# Mutating a nanobody against a plasmid stabilization protein

The target is a plasmid stabilization protein from unclassified Chloroflexota.

Target sequence, possibly a single domain: MSGGRYRVELAPAAQRQLRKLPPGVAAGLRGPILALALEPRPPGATKLETSDFWRIRIGDIRVIYAIDDADAIVIVLRVARRSESTYRRVP

Starting nanobody, numbered sequentially rather than by an antibody scheme: EVQLVESGGGLVQAGGSLRLFCAASGFTLGNYEMAWLRQAPGKRREWVALILPSGKALYADSVKDRFTISRDNAKNTVSLQMNSLKPEDTAIYFCARLNEGELDLWGQGTQVTVSS

Computed backbone of the complex, before any changes:
Amino acid sequence: MSGGRYRVELAPAAQRQLRKLPPGVAAGLRGPILALALEPRPPGATKLETSDFWRIRIGDIRVIYAIDDADAIVIVLRVARRSESTYRRVP
Amino acid sequence: EVQLVESGGGLVQAGGSLRLFCAASGFTLGNYEMAWLRQAPGKRREWVALILPSGKALYADSVKDRFTISRDNAKNTVSLQMNSLKPEDTAIYFCARLNEGELDLWGQGTQVTVSS
Repeated sequence: MSGGRYRVELAPAAQRQLRKLPPGVAAGLRGPILALALEPRPPGATKLETSDFWRIRIGDIRVIYAIDDADAIVIVLRVARRSESTYRRVP
Repeated sequence: EVQLVESGGGLVQAGGSLRLFCAASGFTLGNYEMAWLRQAPGKRREWVALILPSGKALYADSVKDRFTISRDNAKNTVSLQMNSLKPEDTAIYFCARLNEGELDLWGQGTQVTVSS
């Protein structure tokens, strides 16, 4: 391992979104989300230009998260099925 | 109607301090993840600080231990205390609301200029 482990937490919005997914789909997300604790920037992760948050895709699901390297924390902000436009307004 | 209005920006010497404020109207700010973002000329917009409804705060590494995000639910505001300012902190600072993990509302921004 290339360092310490990250703590992975889910923001309230992400928790609600996860509960709305079918149980089998939600179960399939658990492994990839927990894997962020070992590598918060896995292959396929994309840094979002509008916020500088991160996104991974797990099948049809997008997971958006913030990384705090200094405290070794990942906060999952969104868990939702893919749409053609994730952001409606940009500063 | 929903709105975010930033204030408190200005010119400050390196090493100085500044406090930004963000007032929300039309919604209860404490029910949302709220963020400060910034954009310097010619650079990507980047997140600076994030506060969850629980009060938990997260910071970008470049500002950790220098900046503090806080929320005043009674005044329906979020603020950003910026200490030990550096020229590279010069940017337009935006307050933004996350709705279901998406940035769906932000203000006009407030300019912060840190002179050397």

All structures and outcomes here were computed, and none was measured at the bench.

## 1. L58W

The starting nanobody was the first parent, the design against which a variant is judged. Its L58, in CDR2, rested against target D68 and I75. Mutating it to tryptophan brought a large predicted loss. The variant could not be placed reliably on the target, so its contacts are unknown, but the bulky ring may not have fitted the space leucine filled.

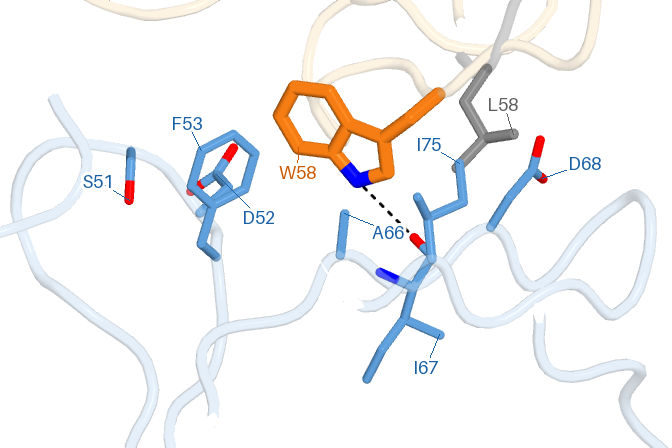
L58W near target F53, D68 and I75, with the old side chain gray, the new one orange and target residues blue. The close-ups each come from a single predicted structure, whose polar contacts are dashed; a bond that most other predictions lack is treated as absent in the text.

## 2. K56S

K56, in CDR2, formed a salt bridge with target E9 and lay against I73 and I75, close to the like charge of R7. With serine here, the prediction was essentially unchanged, and the parent stayed. S56 made no lasting contact, and binder L52 lost touch with target I75. Lysine's attraction to E9 may have been offset by repulsion from R7.

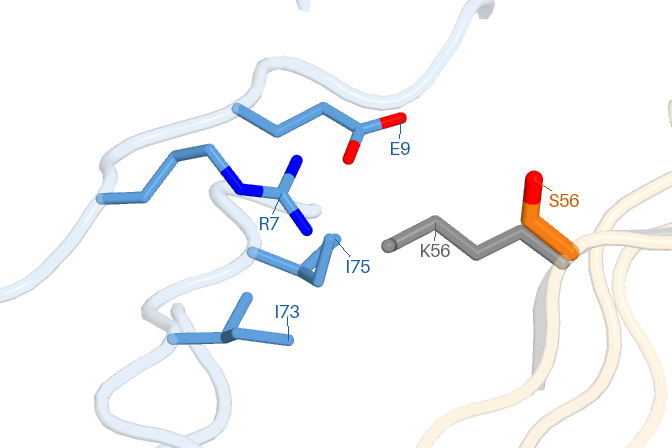
K56S with target R7, E9, I73 and I75.

## 3. K56R

The same lysine, bridging to target E9, was next changed to arginine. This gave a predicted gain, and the variant became the parent. R56 kept the salt bridge and remained near target R7, though it left I73 and I75. Elsewhere, binder R45 gained a backbone hydrogen bond with target S51, and binder L103 met target F53. Arginine's broad guanidinium group may pair with E9 in a better geometry than lysine could.

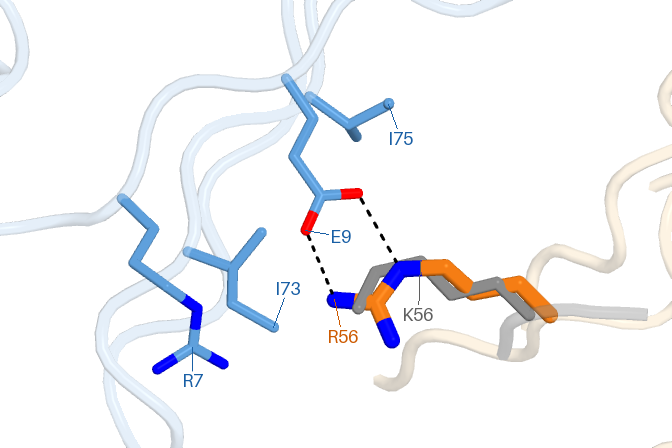
K56R with target R7, E9, I73 and I75.

## 4. L50F

L50, in CDR2, only grazed target I75 and L77. Phenylalanine in its place produced a large predicted loss, with no dependable model of the complex. Although the neighbors were hydrophobic, light contact evidently did not guarantee room for a rigid aromatic ring.

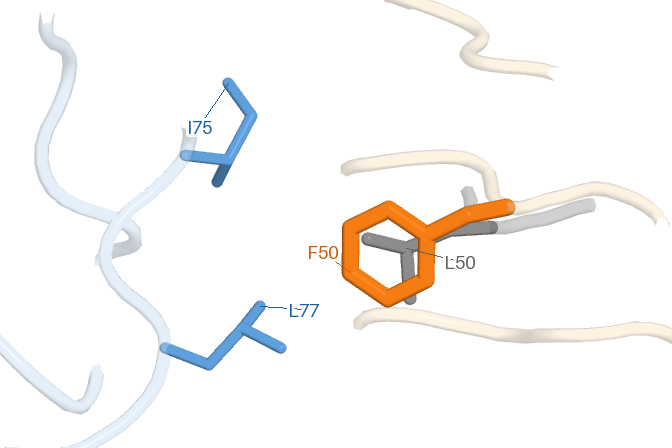
L50F beside target I75 and L77.

## 5. Y59S

Y59, in CDR2, made marginal contact with target D68. Its mutation to serine earned a predicted gain and was carried forward alongside K56R. S59 touched D68 just as lightly, while binder P53 now rested against target P12. The local contacts do not explain the gain, though removing the ring may have let CDR2 settle differently.

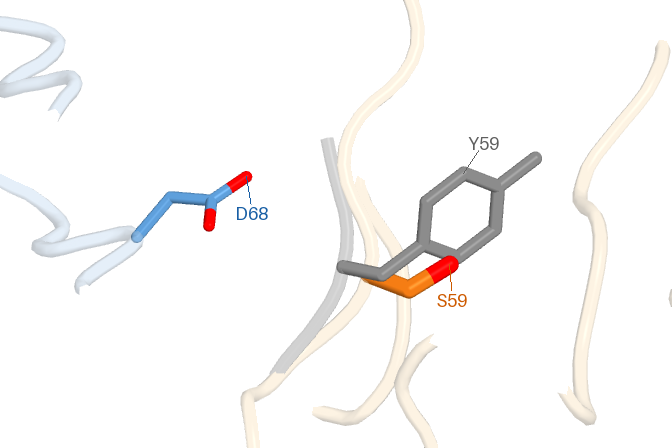
Y59S beside target D68.

## 6. G101S

G101, in CDR3, skimmed target A13, L77 and R78. Introducing serine led to a large predicted loss, and the binding orientation became uncertain. Glycine fits tight spaces and adopts backbone angles that other residues disfavor, and the loop may have needed either property.

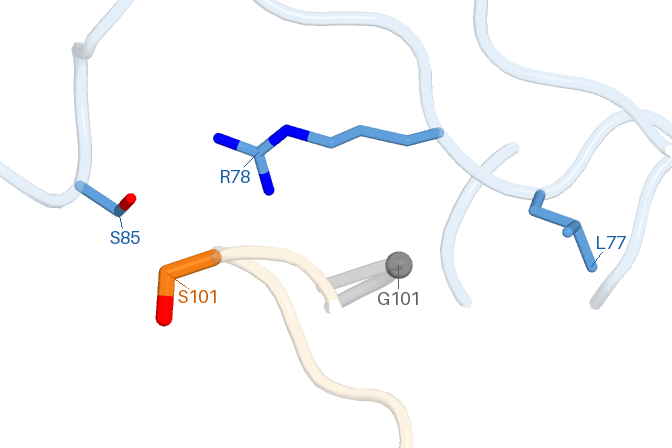
G101S laid onto the parent's pose, with target L77, R78 and S85.

## 7. P53V

P53, in CDR2, sat against target P12 and was replaced with valine. A predicted gain followed, so the parent now carried K56R, Y59S and P53V. V53 only brushed P12, and binder E33 loosened its contact with target A11. These lighter contacts do not account for the gain. Possibly, removing proline's backbone constraint helped the loop.

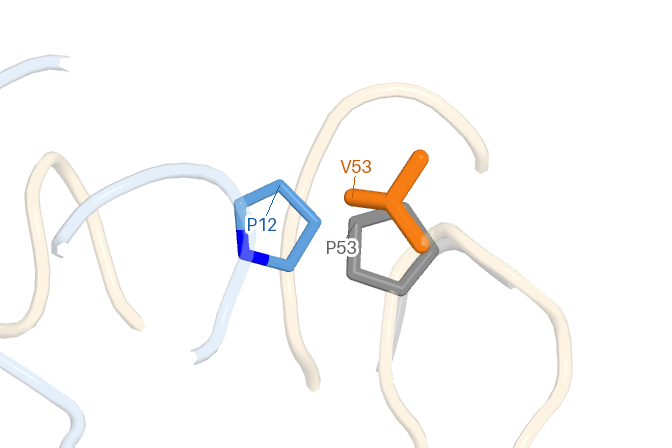
P53V beside target P12.

## 8. N99S

N99, in CDR3, had only a faint contact with target R78. Shortening it to serine resulted in a predicted loss. S99 had no consistent partner on the target, and binder W106 came away from target P91. That distant change suggests asparagine helped shape CDR3.

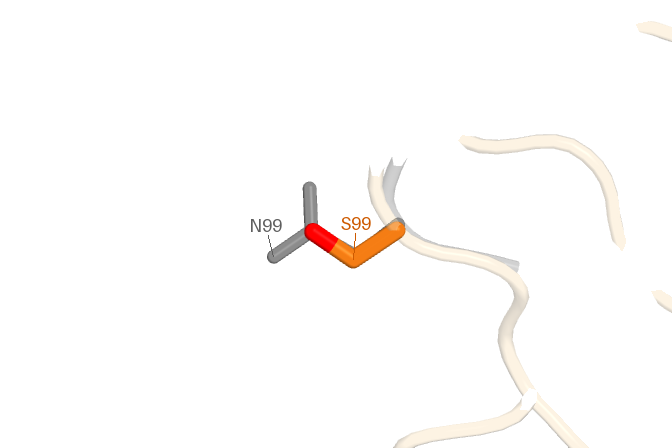
N99S, with no target residue close enough to be drawn.

## 9. E102D

E102, in CDR3, lay along target R78 and formed a salt bridge with it. Aspartate, shorter but equally charged, yielded neither a clear predicted gain nor a loss, and the parent was kept. D102 paired with target R88 instead. With more than one arginine in reach, the charge seemed to matter more than the particular partner.

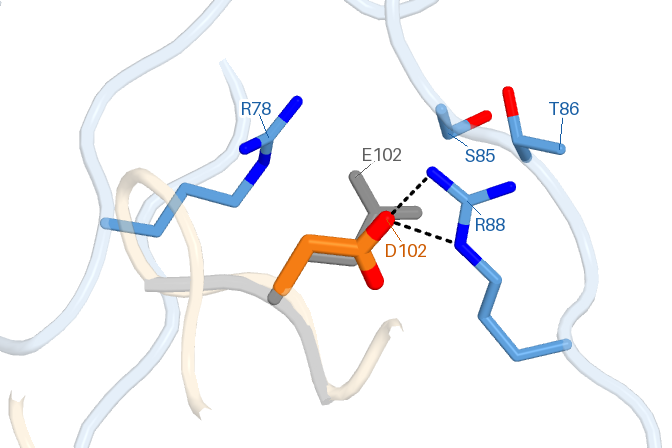
E102D with target R78, S85, T86 and R88.

## 10. G101N

G101, lightly touching target A13, L77 and R78, was this time changed to asparagine. The predicted loss was large. N101 found no stable contact, binder E100 lost its salt bridge to target R16 and hydrogen bond to Q17, and binder E102 no longer lay along target R78. New contacts, from binder D61 to target A70 and from the backbone of binder N99 to target R78, did not compensate. Together with G101S, this suggests that even a modest side chain here displaces the loop.

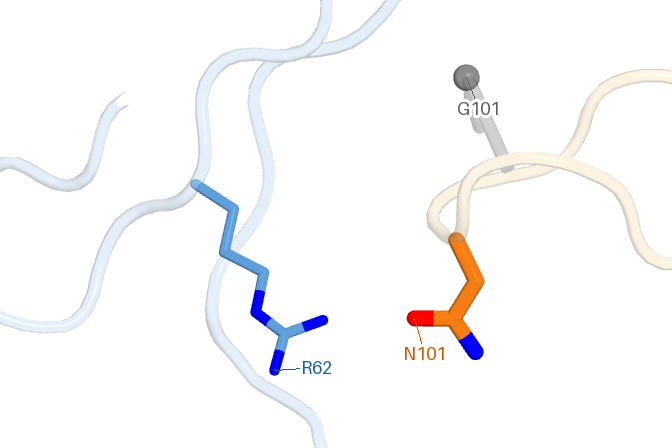
G101N with the parent laid onto the variant's pose, showing target R62.

## 11. L98A

L98, in CDR3, made hydrophobic contact with target L77. Trimming it to alanine caused a large predicted loss. A98 no longer engaged the target consistently, although binder F94 picked up a contact with target P91. A methyl group was probably too short to cover the nonpolar surface that leucine had buried.

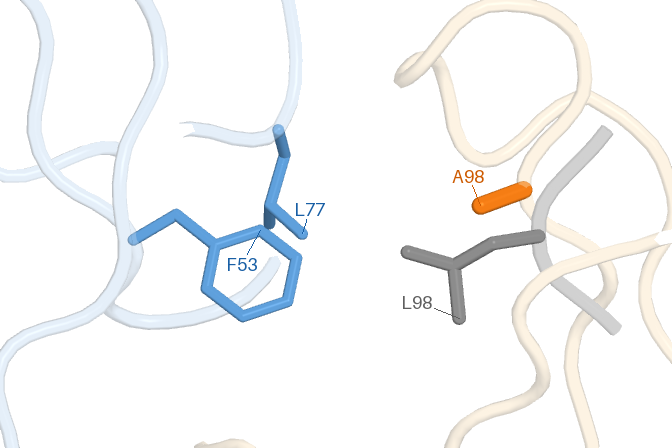
L98A with target F53 and L77.

## 12. L103N

L103, in CDR3, leaned on the ring of target F53. Swapping it for asparagine incurred a large predicted loss and left no trustworthy pose. The two side chains are similar in size, so polarity was the likelier problem: an amide is costly to bury without hydrogen-bond partners.

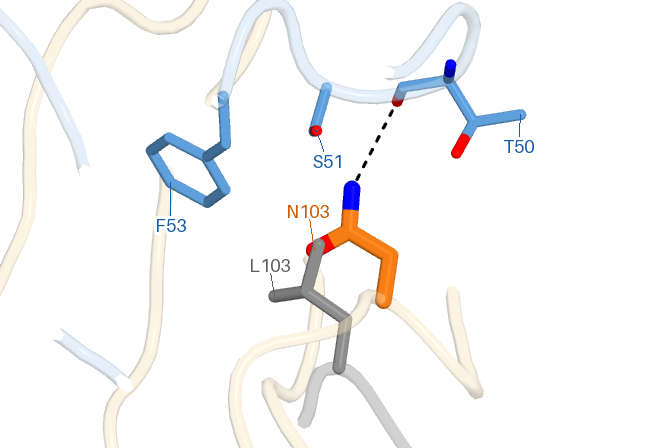
L103N with target T50, S51 and F53.

## 13. N99W

N99, at the edge of target R78, was also tried as tryptophan. The outcome was a predicted loss. Despite its size, W99 made no persistent target contact, and binder W106 again parted from target P91. A smaller and a larger residue had now done the same thing, supporting a role for asparagine in the loop's conformation.

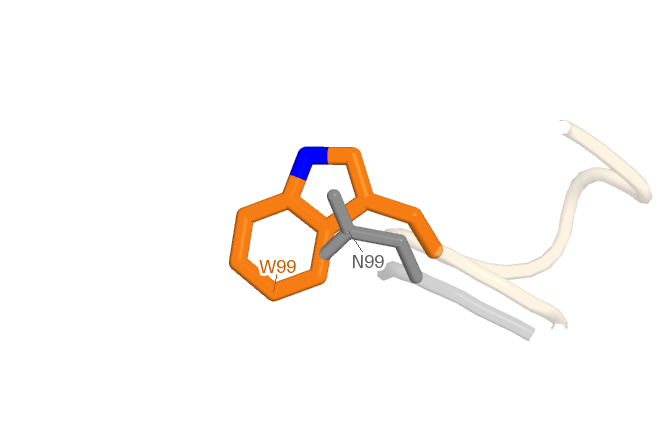
N99W, with no target residue near enough to appear.

## 14. E33W

E33, in CDR1, was in slight contact with target A11, P12 and A13. Tryptophan here came with a large predicted loss, and the model could not settle on a binding mode. The ring may have crowded the start of the target's helix, though loss of the negative charge could also have mattered.

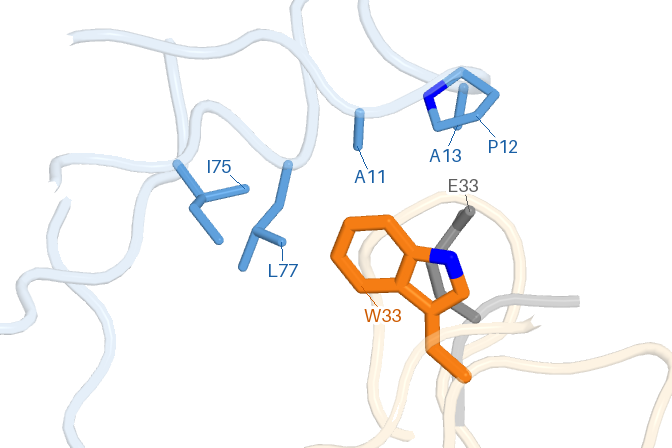
E33W with target A11, P12, A13, I75 and L77.

## 15. E100S

E100, in CDR3, formed a salt bridge with target R16 and a side-chain hydrogen bond with Q17, while its backbone bonded to Q17 and R78. Serine gave a large predicted loss. The backbone bonds survived, but the side-chain interactions vanished, as did the contact of binder W106 with target P91. Glutamate's charge and reach were probably what counted.

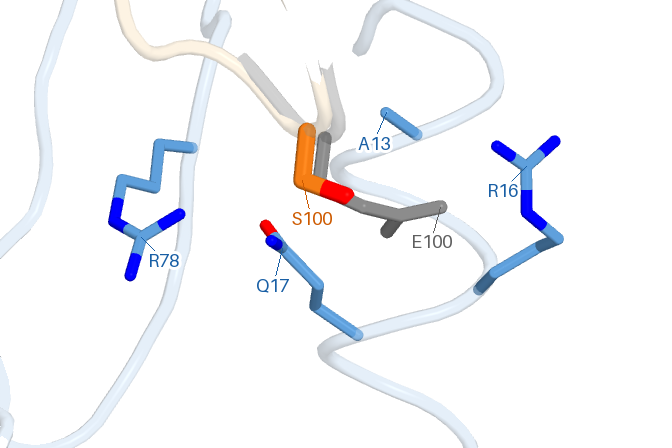
E100S with target A13, R16, Q17 and R78.

## 16. E100T

The same glutamate, tied to target R16, Q17 and R78, was then mutated to threonine. This too was a large predicted loss. T100 kept the backbone bonds and added a side-chain hydrogen bond to R78, but the R16 salt bridge was gone. As with serine, a short neutral hydroxyl apparently could not replace the carboxylate.

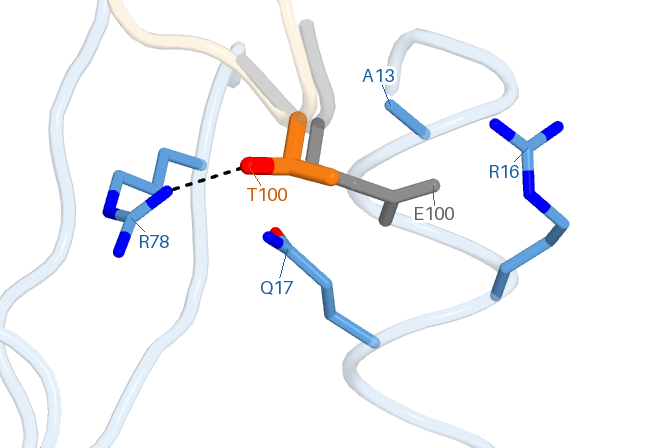
E100T with target A13, R16, Q17 and R78.

## 17. E102Y

E102, the salt-bridge partner of target R78, was replaced with tyrosine. A large predicted loss resulted. Y102 still lay against R78 and hydrogen-bonded to it, but the charge pairing disappeared and binder W106 lost target P91. Since aspartate had been tolerated, the missing charge is a likely cause, perhaps compounded by the ring's bulk.

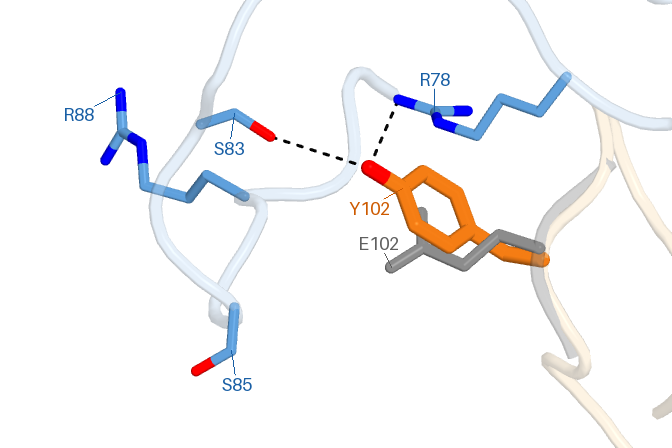
E102Y with target R78, S83, S85 and R88.

## The resulting design

The best design combined P53V, K56R and Y59S, all in CDR2. It showed a large predicted gain over the start, with a confidently modelled interface.

Final sequence: EVQLVESGGGLVQAGGSLRLFCAASGFTLGNYEMAWLRQAPGKRREWVALILVSGRALSADSVKDRFTISRDNAKNTVSLQMNSLKPEDTAIYFCARLNEGELDLWGQGTQVTVSS

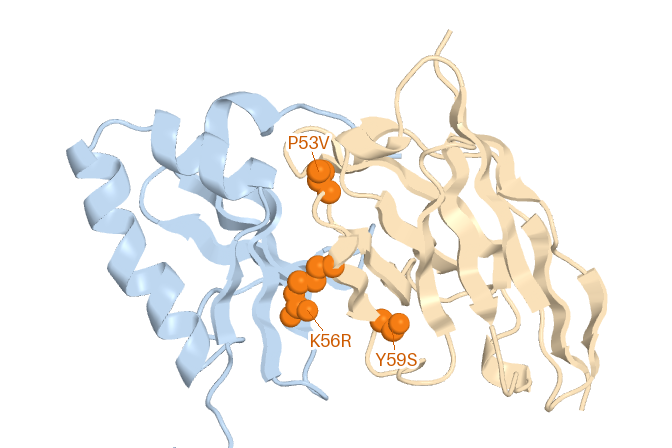
The final complex, with the target pale blue, the binder pale orange and the mutated side chains as orange spheres.

## What this target wants from a binder

The predictions favor acidic CDR3 side chains facing the target's arginines: glutamate at binder position 100 for R16 and Q17, and glutamate or aspartate at 102 for R78 or R88. They favor leucines at binder positions 58, 98 and 103, covering target I75, L77 and F53 respectively. Binder G101 and N99 seem best retained for loop shape. In CDR2, the preferred residues were arginine at 56, opposite target E9, and valine at 53 and serine at 59, whose benefits appear indirect.

The framework also carried much of the modelled interface, although these positions were never mutated. Binder R44 formed a salt bridge with target D52, and binder K64 did so with D68 and D71. Binder W47 lay against target D52, F53 and A66 with a backbone bond to S51, and binder W106 rested on target P91.

The predictions argue against bulky aromatics at binder positions 33, 50, 58, 99 and 102, neutral replacements for the CDR3 glutamates, shortening L98, making L103 polar, and adding a side chain at 101.